Design review: a minibinder against a Streptomyces GAF domain-containing protein

The target was a GAF domain-containing protein from Streptomyces, possibly one domain of a larger chain. Its site combined a largely nonpolar strand with neighboring loops and helices bearing both acidic and basic side chains.

Target sequence: MTSDHRDLVLATLSQNPAVIRTRRELLARHGVTGEADASFDDIADRLAAETGFPYAMVNFTLERQHFAGLHNPPADSGLSIVGRDMDPRHGWCPHVVDRELGLPLHDVHASRLYSGNPVVDAIGITAYYGEPLIHPDTGTVLGTVCVIDQRVHELTESDGLMAIVEKAAAETMANILSR

Starting binder, 65 residues: MSREERLPRPFRFLLRMYRQLIKRVPPEEYPNSPDGENFLTYLRAYAKGTGQTPEEVLAELKAEA

This is the structural model for those sequences.
Amino acid sequence: MTSDHRDLVLATLSQNPAVIRTRRELLARHGVTGEADASFDDIADRLAAETGFPYAMVNFTLERQHFAGLHNPPADSGLSIVGRDMDPRHGWCPHVVDRELGLPLHDVHASRLYSGNPVVDAIGITAYYGEPLIHPDTGTVLGTVCVIDQRVHELTESDGLMAIVEKAAAETMANILSR
Amino acid sequence: MSREERLPRPFRFLLRMYRQLIKRVPPEEYPNSPDGENFLTYLRAYAKGTGQTPEEVLAELKAEA
């Protein structure tokens, strides 16, 4: 008798199979597969530079999370290197997709409801700023653009950081639509 | 220039959060909702920075929303 859990999982936008299928179809219409992409990597690199954050991603929400654009810190920085594939429930991007709204978290540990995330435990990430990639014709959230850091950030930084991330999300969507 | 564009950027950021929050979460549930909890955190920080109470800022947000 686990149908209640299946129904809850299927109701979330990030993990709903029908919505995932729609995302894949919309992305495929524009020749986007979720694989590593030089243009999305360029966006991620610029986003990291503009925010000063060690990690930045262009993340497509399919059966798994696909970081088609990815900026990692330098290999000798002492920070973990993240891969381009992530469990669909890990991190905070699933929450951005489910909310269909940007999510500024200056300190994920300050929230009772966002703490305890496996990514926090695995790589020590503490701050997250993410915006949804909303397909303008359909309203479908395709994924996210985000930055993450292992350091707490001041609350007063958040409006400026989110403005930069929002700009990167707009650039990403424009790139997708131009293909 | 619109009235909203004349508002300070930190207030416009908070207003954006508030507008989305009121569509999804009843006020009594803000402390027990991730969106509500996060909004209250930013509300308190803004209020502290401007020398207002959170209640005064919330009243301003309600007037703009």

Two binder helices formed most of the starting interface. From the first, F13 and M17 rested on target P104, while R16 paired with target E131 and E166. From the second, N38 and Y42 hydrogen-bonded to the backbone of target P104, and D35 and E37 paired with target R99 and R112, respectively. All structures and binding effects described here were computed, not measured. Each mutant carried substitutions in the baseline, the best binder up to that point.

1. R9->E/R24->N was predicted to destabilize the complex. Binder R9 had lain against target D159, and binder R24 against target R99, but the mutant could not be placed reliably. A glutamate beside D159 may have been repelled, although the two substitutions were not separated.

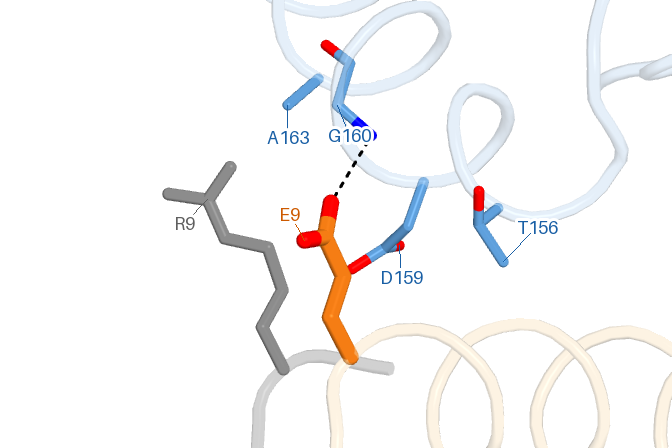
Binder R9->E near target T156, D159 and A163, with the old side chain gray, the new one orange and target residues blue. These views use one predicted model apiece and draw its polar contacts as dashes; only those that persist from model to model count as bonds in the text.

2. Y42->M also destabilized the modelled complex. The binder's tyrosine had contacted target P104, L155 and S158, hydrogen-bonding to S158 and the P104 backbone. Methionine has neither the ring nor the hydroxyl, which may explain why no dependable binding mode emerged.

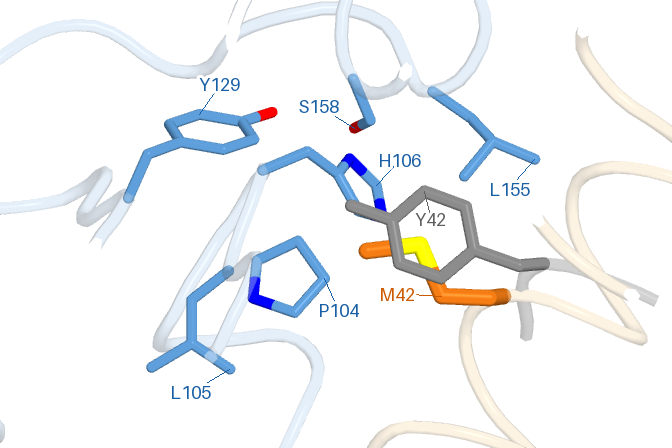
Binder Y42->M among target P104, H106, Y129, L155 and S158.

3. R24->K left predicted stability about the same, and the baseline was kept. Lysine only grazed target R99, against which arginine had rested. Elsewhere, binder R9 gained a salt bridge to target D159 while binder P31 lost its backbone hydrogen bond to target R112, possibly an even trade.

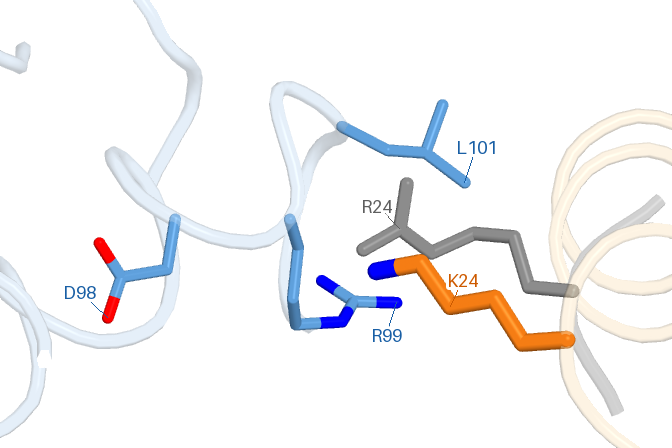
Binder R24->K beside target D98, R99 and L101.

4. P34->I was predicted to stabilize the complex and entered the baseline. In the binder's second helix, proline had touched target L113 and Y114; isoleucine kept only Y114. Binder R9 gained a salt bridge to target D159, and binder M17 left target P104. A branched nonpolar side chain plausibly suited this hydrophobic loop, though the contacts did not clearly explain the gain.

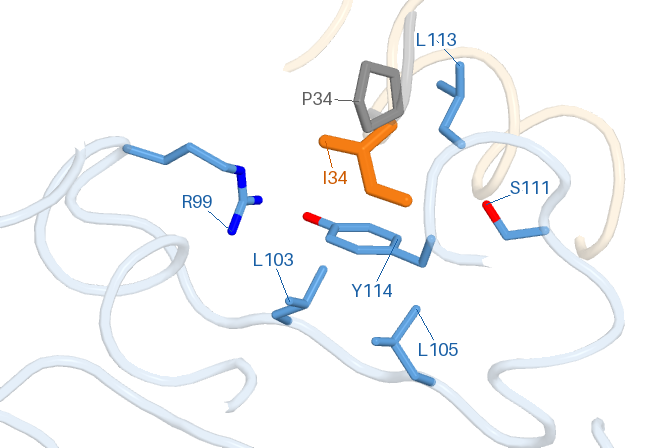
Binder P34->I with target L103, L105, L113 and Y114.

5. With Q20->V/E37->K, the prediction was a large destabilization. Binder Q20 had touched target L101, and binder E37 had hydrogen-bonded to target S111 and the R112 backbone. The mutant had no well-defined placement. Replacing a hydrogen-bond acceptor with a positive charge near R112 was a plausible cause, but valine may have contributed.

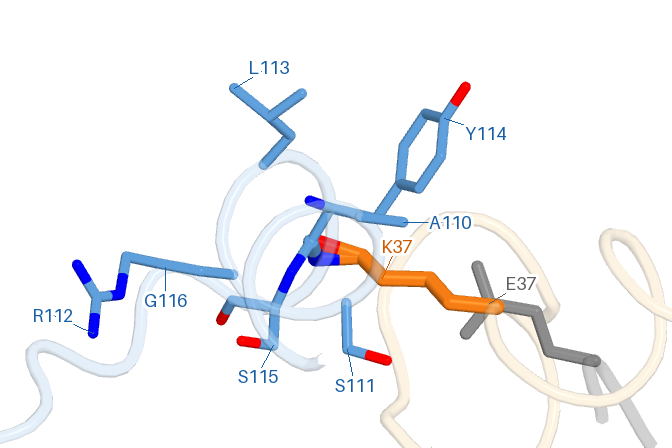
Binder E37->K beside the target stretch from A110 to G116.

6. R9->I stabilized the computed complex and was carried forward. This binder loop position exchanged a salt bridge with target D159 for packing against target T156. Binder P10 settled against D159, while binder A45 lost target L155. The salt bridge thus appeared dispensable, perhaps because the loop fitted better with a shorter, uncharged side chain.

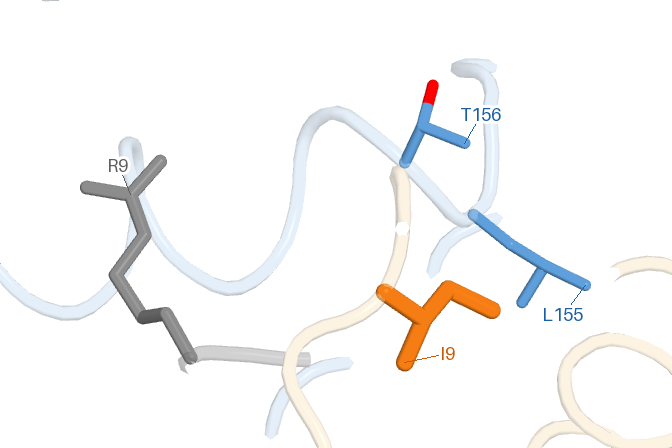
Binder R9->I near target L155 and T156, with the old binder overlaid on the new pose.

7. The pair R16->N/I34->F was predicted to destabilize the complex. Binder position 16 lost its salt bridge to target E166 and merely brushed target L101. The phenylalanine reached beyond target Y114 to W92, H95, L105 and S111, while binder I9 and T41 lost their packing. The broader aromatic contact may have failed to offset these losses, but neither substitution was tested alone.

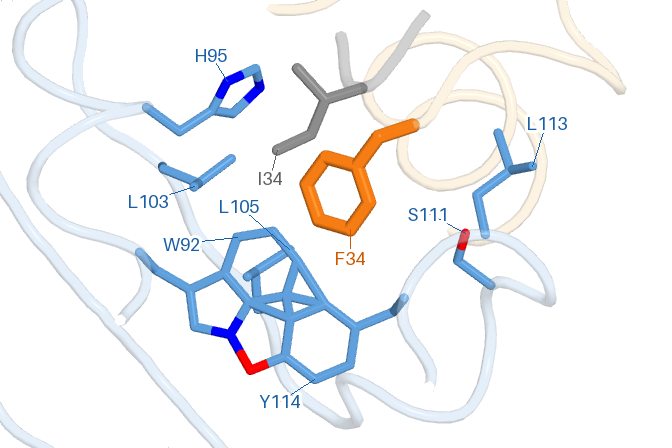
Binder I34->F among target W92, H95, L105, S111 and Y114.

8. Q20->R/K62->E was predicted to stabilize the complex, and both substitutions joined the baseline. In the binder's first helix, position 20 went from touching target L101 to forming salt bridges with target E131 and E166. Binder R24 moved from the like-charged target R99 to pair with target E100, and binder M17 regained target P104. Position 62, in the binder's third helix, had no persistent target contact before or after. Better charge matching around the new arginine was therefore the likelier explanation, though it was not isolated.

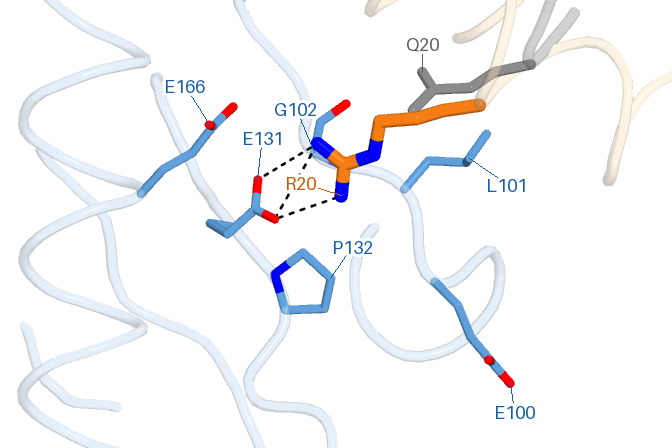
Binder Q20->R with target E100, L101, E131 and E166.

9. R16->Q/N32->L sharply destabilized the modelled complex, leaving its arrangement uncertain. Binder R16 had paired with target E166, whereas N32, in a binder loop, had scarcely reached target L113. Loss of the positive charge would fit mutant 7 as well, but both mutants carried a second substitution.

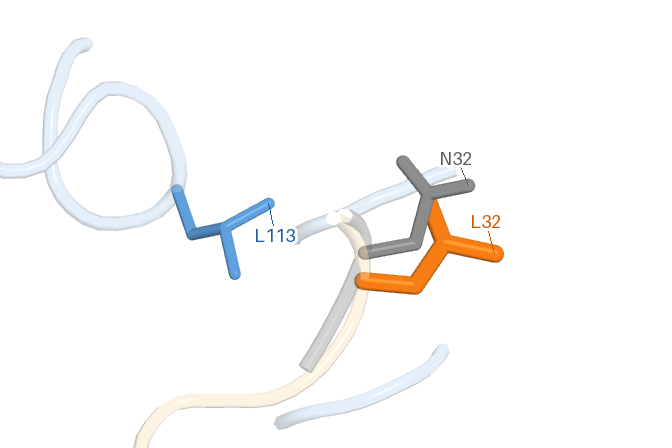
Binder N32->L near target L113, with the mutant overlaid on the earlier design's pose.

10. For V25->I/Y42->M, a large destabilization was predicted, with no credible docking. Binder V25, a loop residue, had only skimmed target R99 and L101. Methionine at binder position 42 had already been unfavorable alone, so losing the tyrosine's packing and hydrogen bonds at target P104 and S158 probably mattered here too.

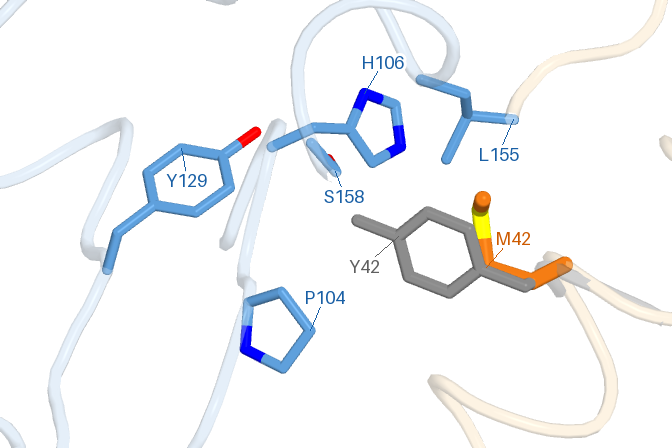
Binder Y42->M near target P104, L155 and S158, with the mutant overlaid on the earlier design's pose.

11. R12->K/Y42->I was likewise predicted to destabilize the complex greatly, and its geometry was unresolved. Binder R12, in the first helix, had formed a salt bridge with target D159, which lysine could in principle retain. Isoleucine could not supply the tyrosine's hydrogen bonds, again suggesting that hydrophobicity was insufficient there, although a cost from lysine was not excluded.

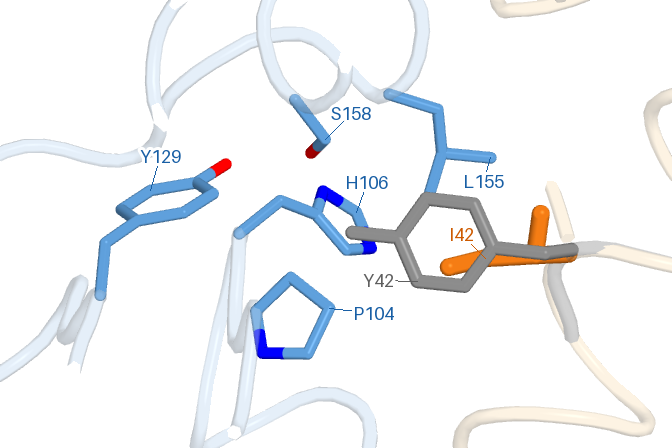
Binder Y42->I near target P104, L155 and S158, with the mutant overlaid on the earlier design's pose.

12. R24->Q/D35->I strongly destabilized the computed complex. Binder R24 had paired with target E100, while binder D35 had paired with target R99 and hydrogen-bonded to target H95. No trustworthy orientation remained. Removing the partners of two adjacent target charges was a reasonable explanation, with each one's share unknown.

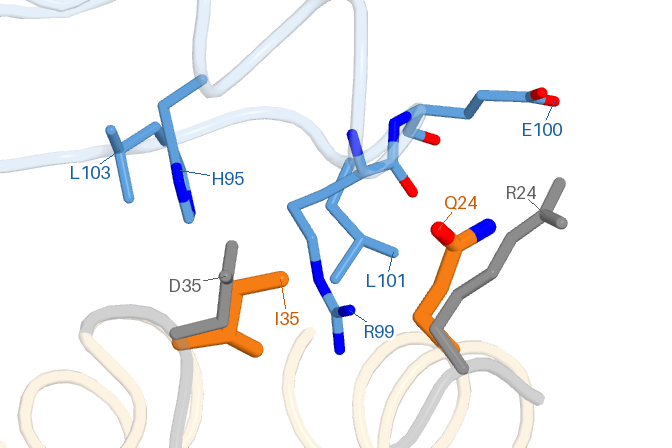
Binder R24->Q/D35->I near target H95, R99, E100 and L101, with the mutant overlaid on the earlier design's pose.

13. P10->I was predicted to destabilize the complex severely. Proline had rested on target D159. Isoleucine instead met target P104, L155 and S158 and made a backbone hydrogen bond to D159, with the binder docked differently. Binder Y42 had occupied that patch in the baseline, so the new contacts may have displaced a better arrangement.

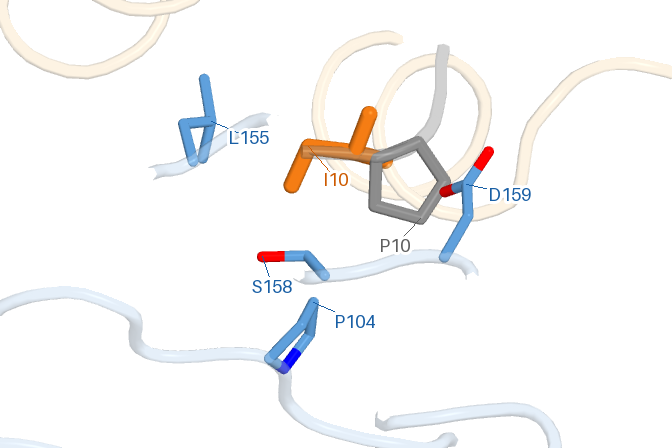
Binder P10->I with target P104, L155, S158 and D159, with the old binder overlaid on the new pose.

14. T41->I brought a large predicted destabilization. This position in the binder's second helix switched from target L155 to A110. Despite some new contacts elsewhere, binder M17 lost target P104, and binder R20 lost its salt bridges to target E131 and E166. The larger side chain may have disturbed the seating of both helices.

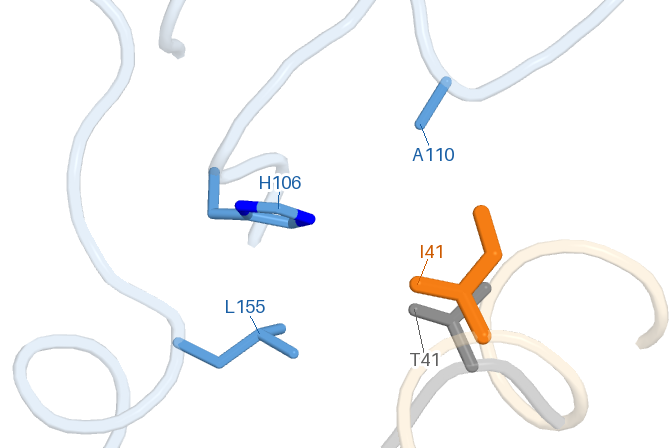
Binder T41->I among target H106, A110 and L155.

15. I34->N was predicted to destabilize the complex substantially. Isoleucine had nestled against target W92 and L113 in this baseline; asparagine contacted target Y114 and made a backbone hydrogen bond to it. The binder shifted, its R12 losing target D159 and its F13 losing target S158 and D159. A polar side chain seemed a poor anchor for this hydrophobic patch.

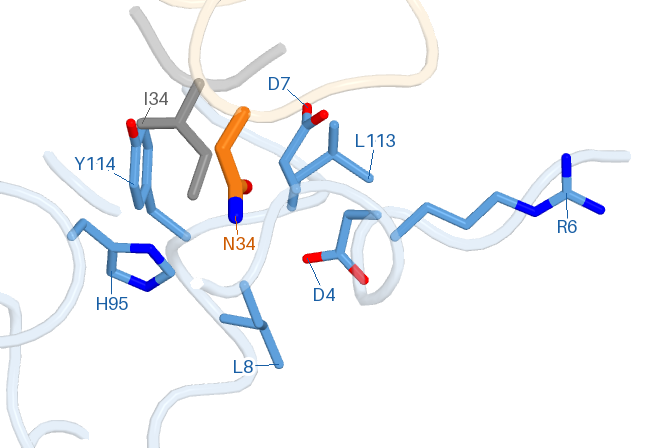
Binder I34->N with target residues including H95, L113 and Y114.

16. S33->E greatly destabilized the modelled complex, and no convincing fit was found. The serine, in the loop before the binder's second helix, had made only glancing contact with target R99 and L113. Those contacts did not explain so large an effect.

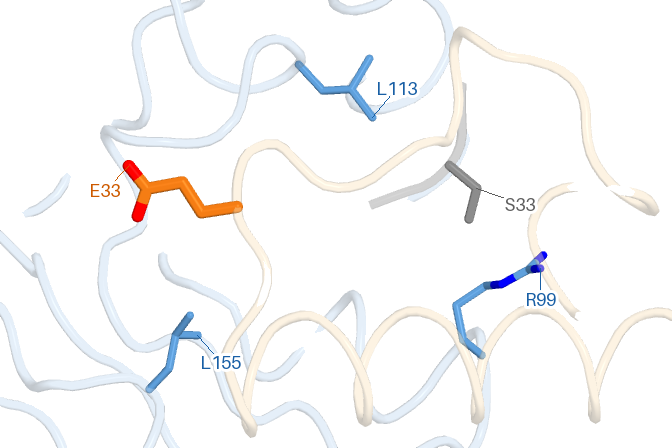
Binder S33->E near target R99, L113 and L155, with the mutant overlaid on the earlier design's pose.

The best design was mutant 8, which carried R9->I/Q20->R/P34->I/K62->E relative to the start. It was predicted to form a far more stable complex, with a confidently modelled interface.

Final binder: MSREERLPIPFRFLLRMYRRLIKRVPPEEYPNSIDGENFLTYLRAYAKGTGQTPEEVLAELEAEA

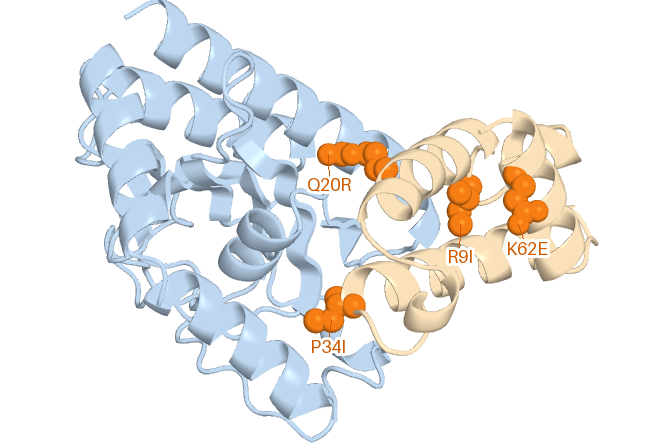
The whole final complex, with the target pale blue, the binder pale orange and side chains that differ from the start as orange spheres.

The predictions favored a nonpolar center secured by hydrogen bonds. Binder F13, M17 and Y42 covered target P104, and binder N38 and Y42 bonded to its backbone. Of these, only Y42 was varied, and every mutant lacking it fared worse. Elsewhere on the binder, single substitutions favored isoleucine over proline or asparagine at 34 and over arginine at 9, but disfavored it in place of P10 or T41.

Around that center, the predictions favored complementary charges: binder R12, R16, R20 and R24 facing target D159, E166, E131 and E100, binder D35 facing target H95 and R99, and binder E37 accepting hydrogen bonds from the target's S111 and R112 loop. This evidence came mostly from paired substitutions, so it supported the pattern more firmly than any one residue. For predicted stability, the changes to avoid were neutralizing or reversing those charges, replacing binder Y42 or P10, enlarging binder T41, and putting asparagine at binder position 34 or glutamate at 33.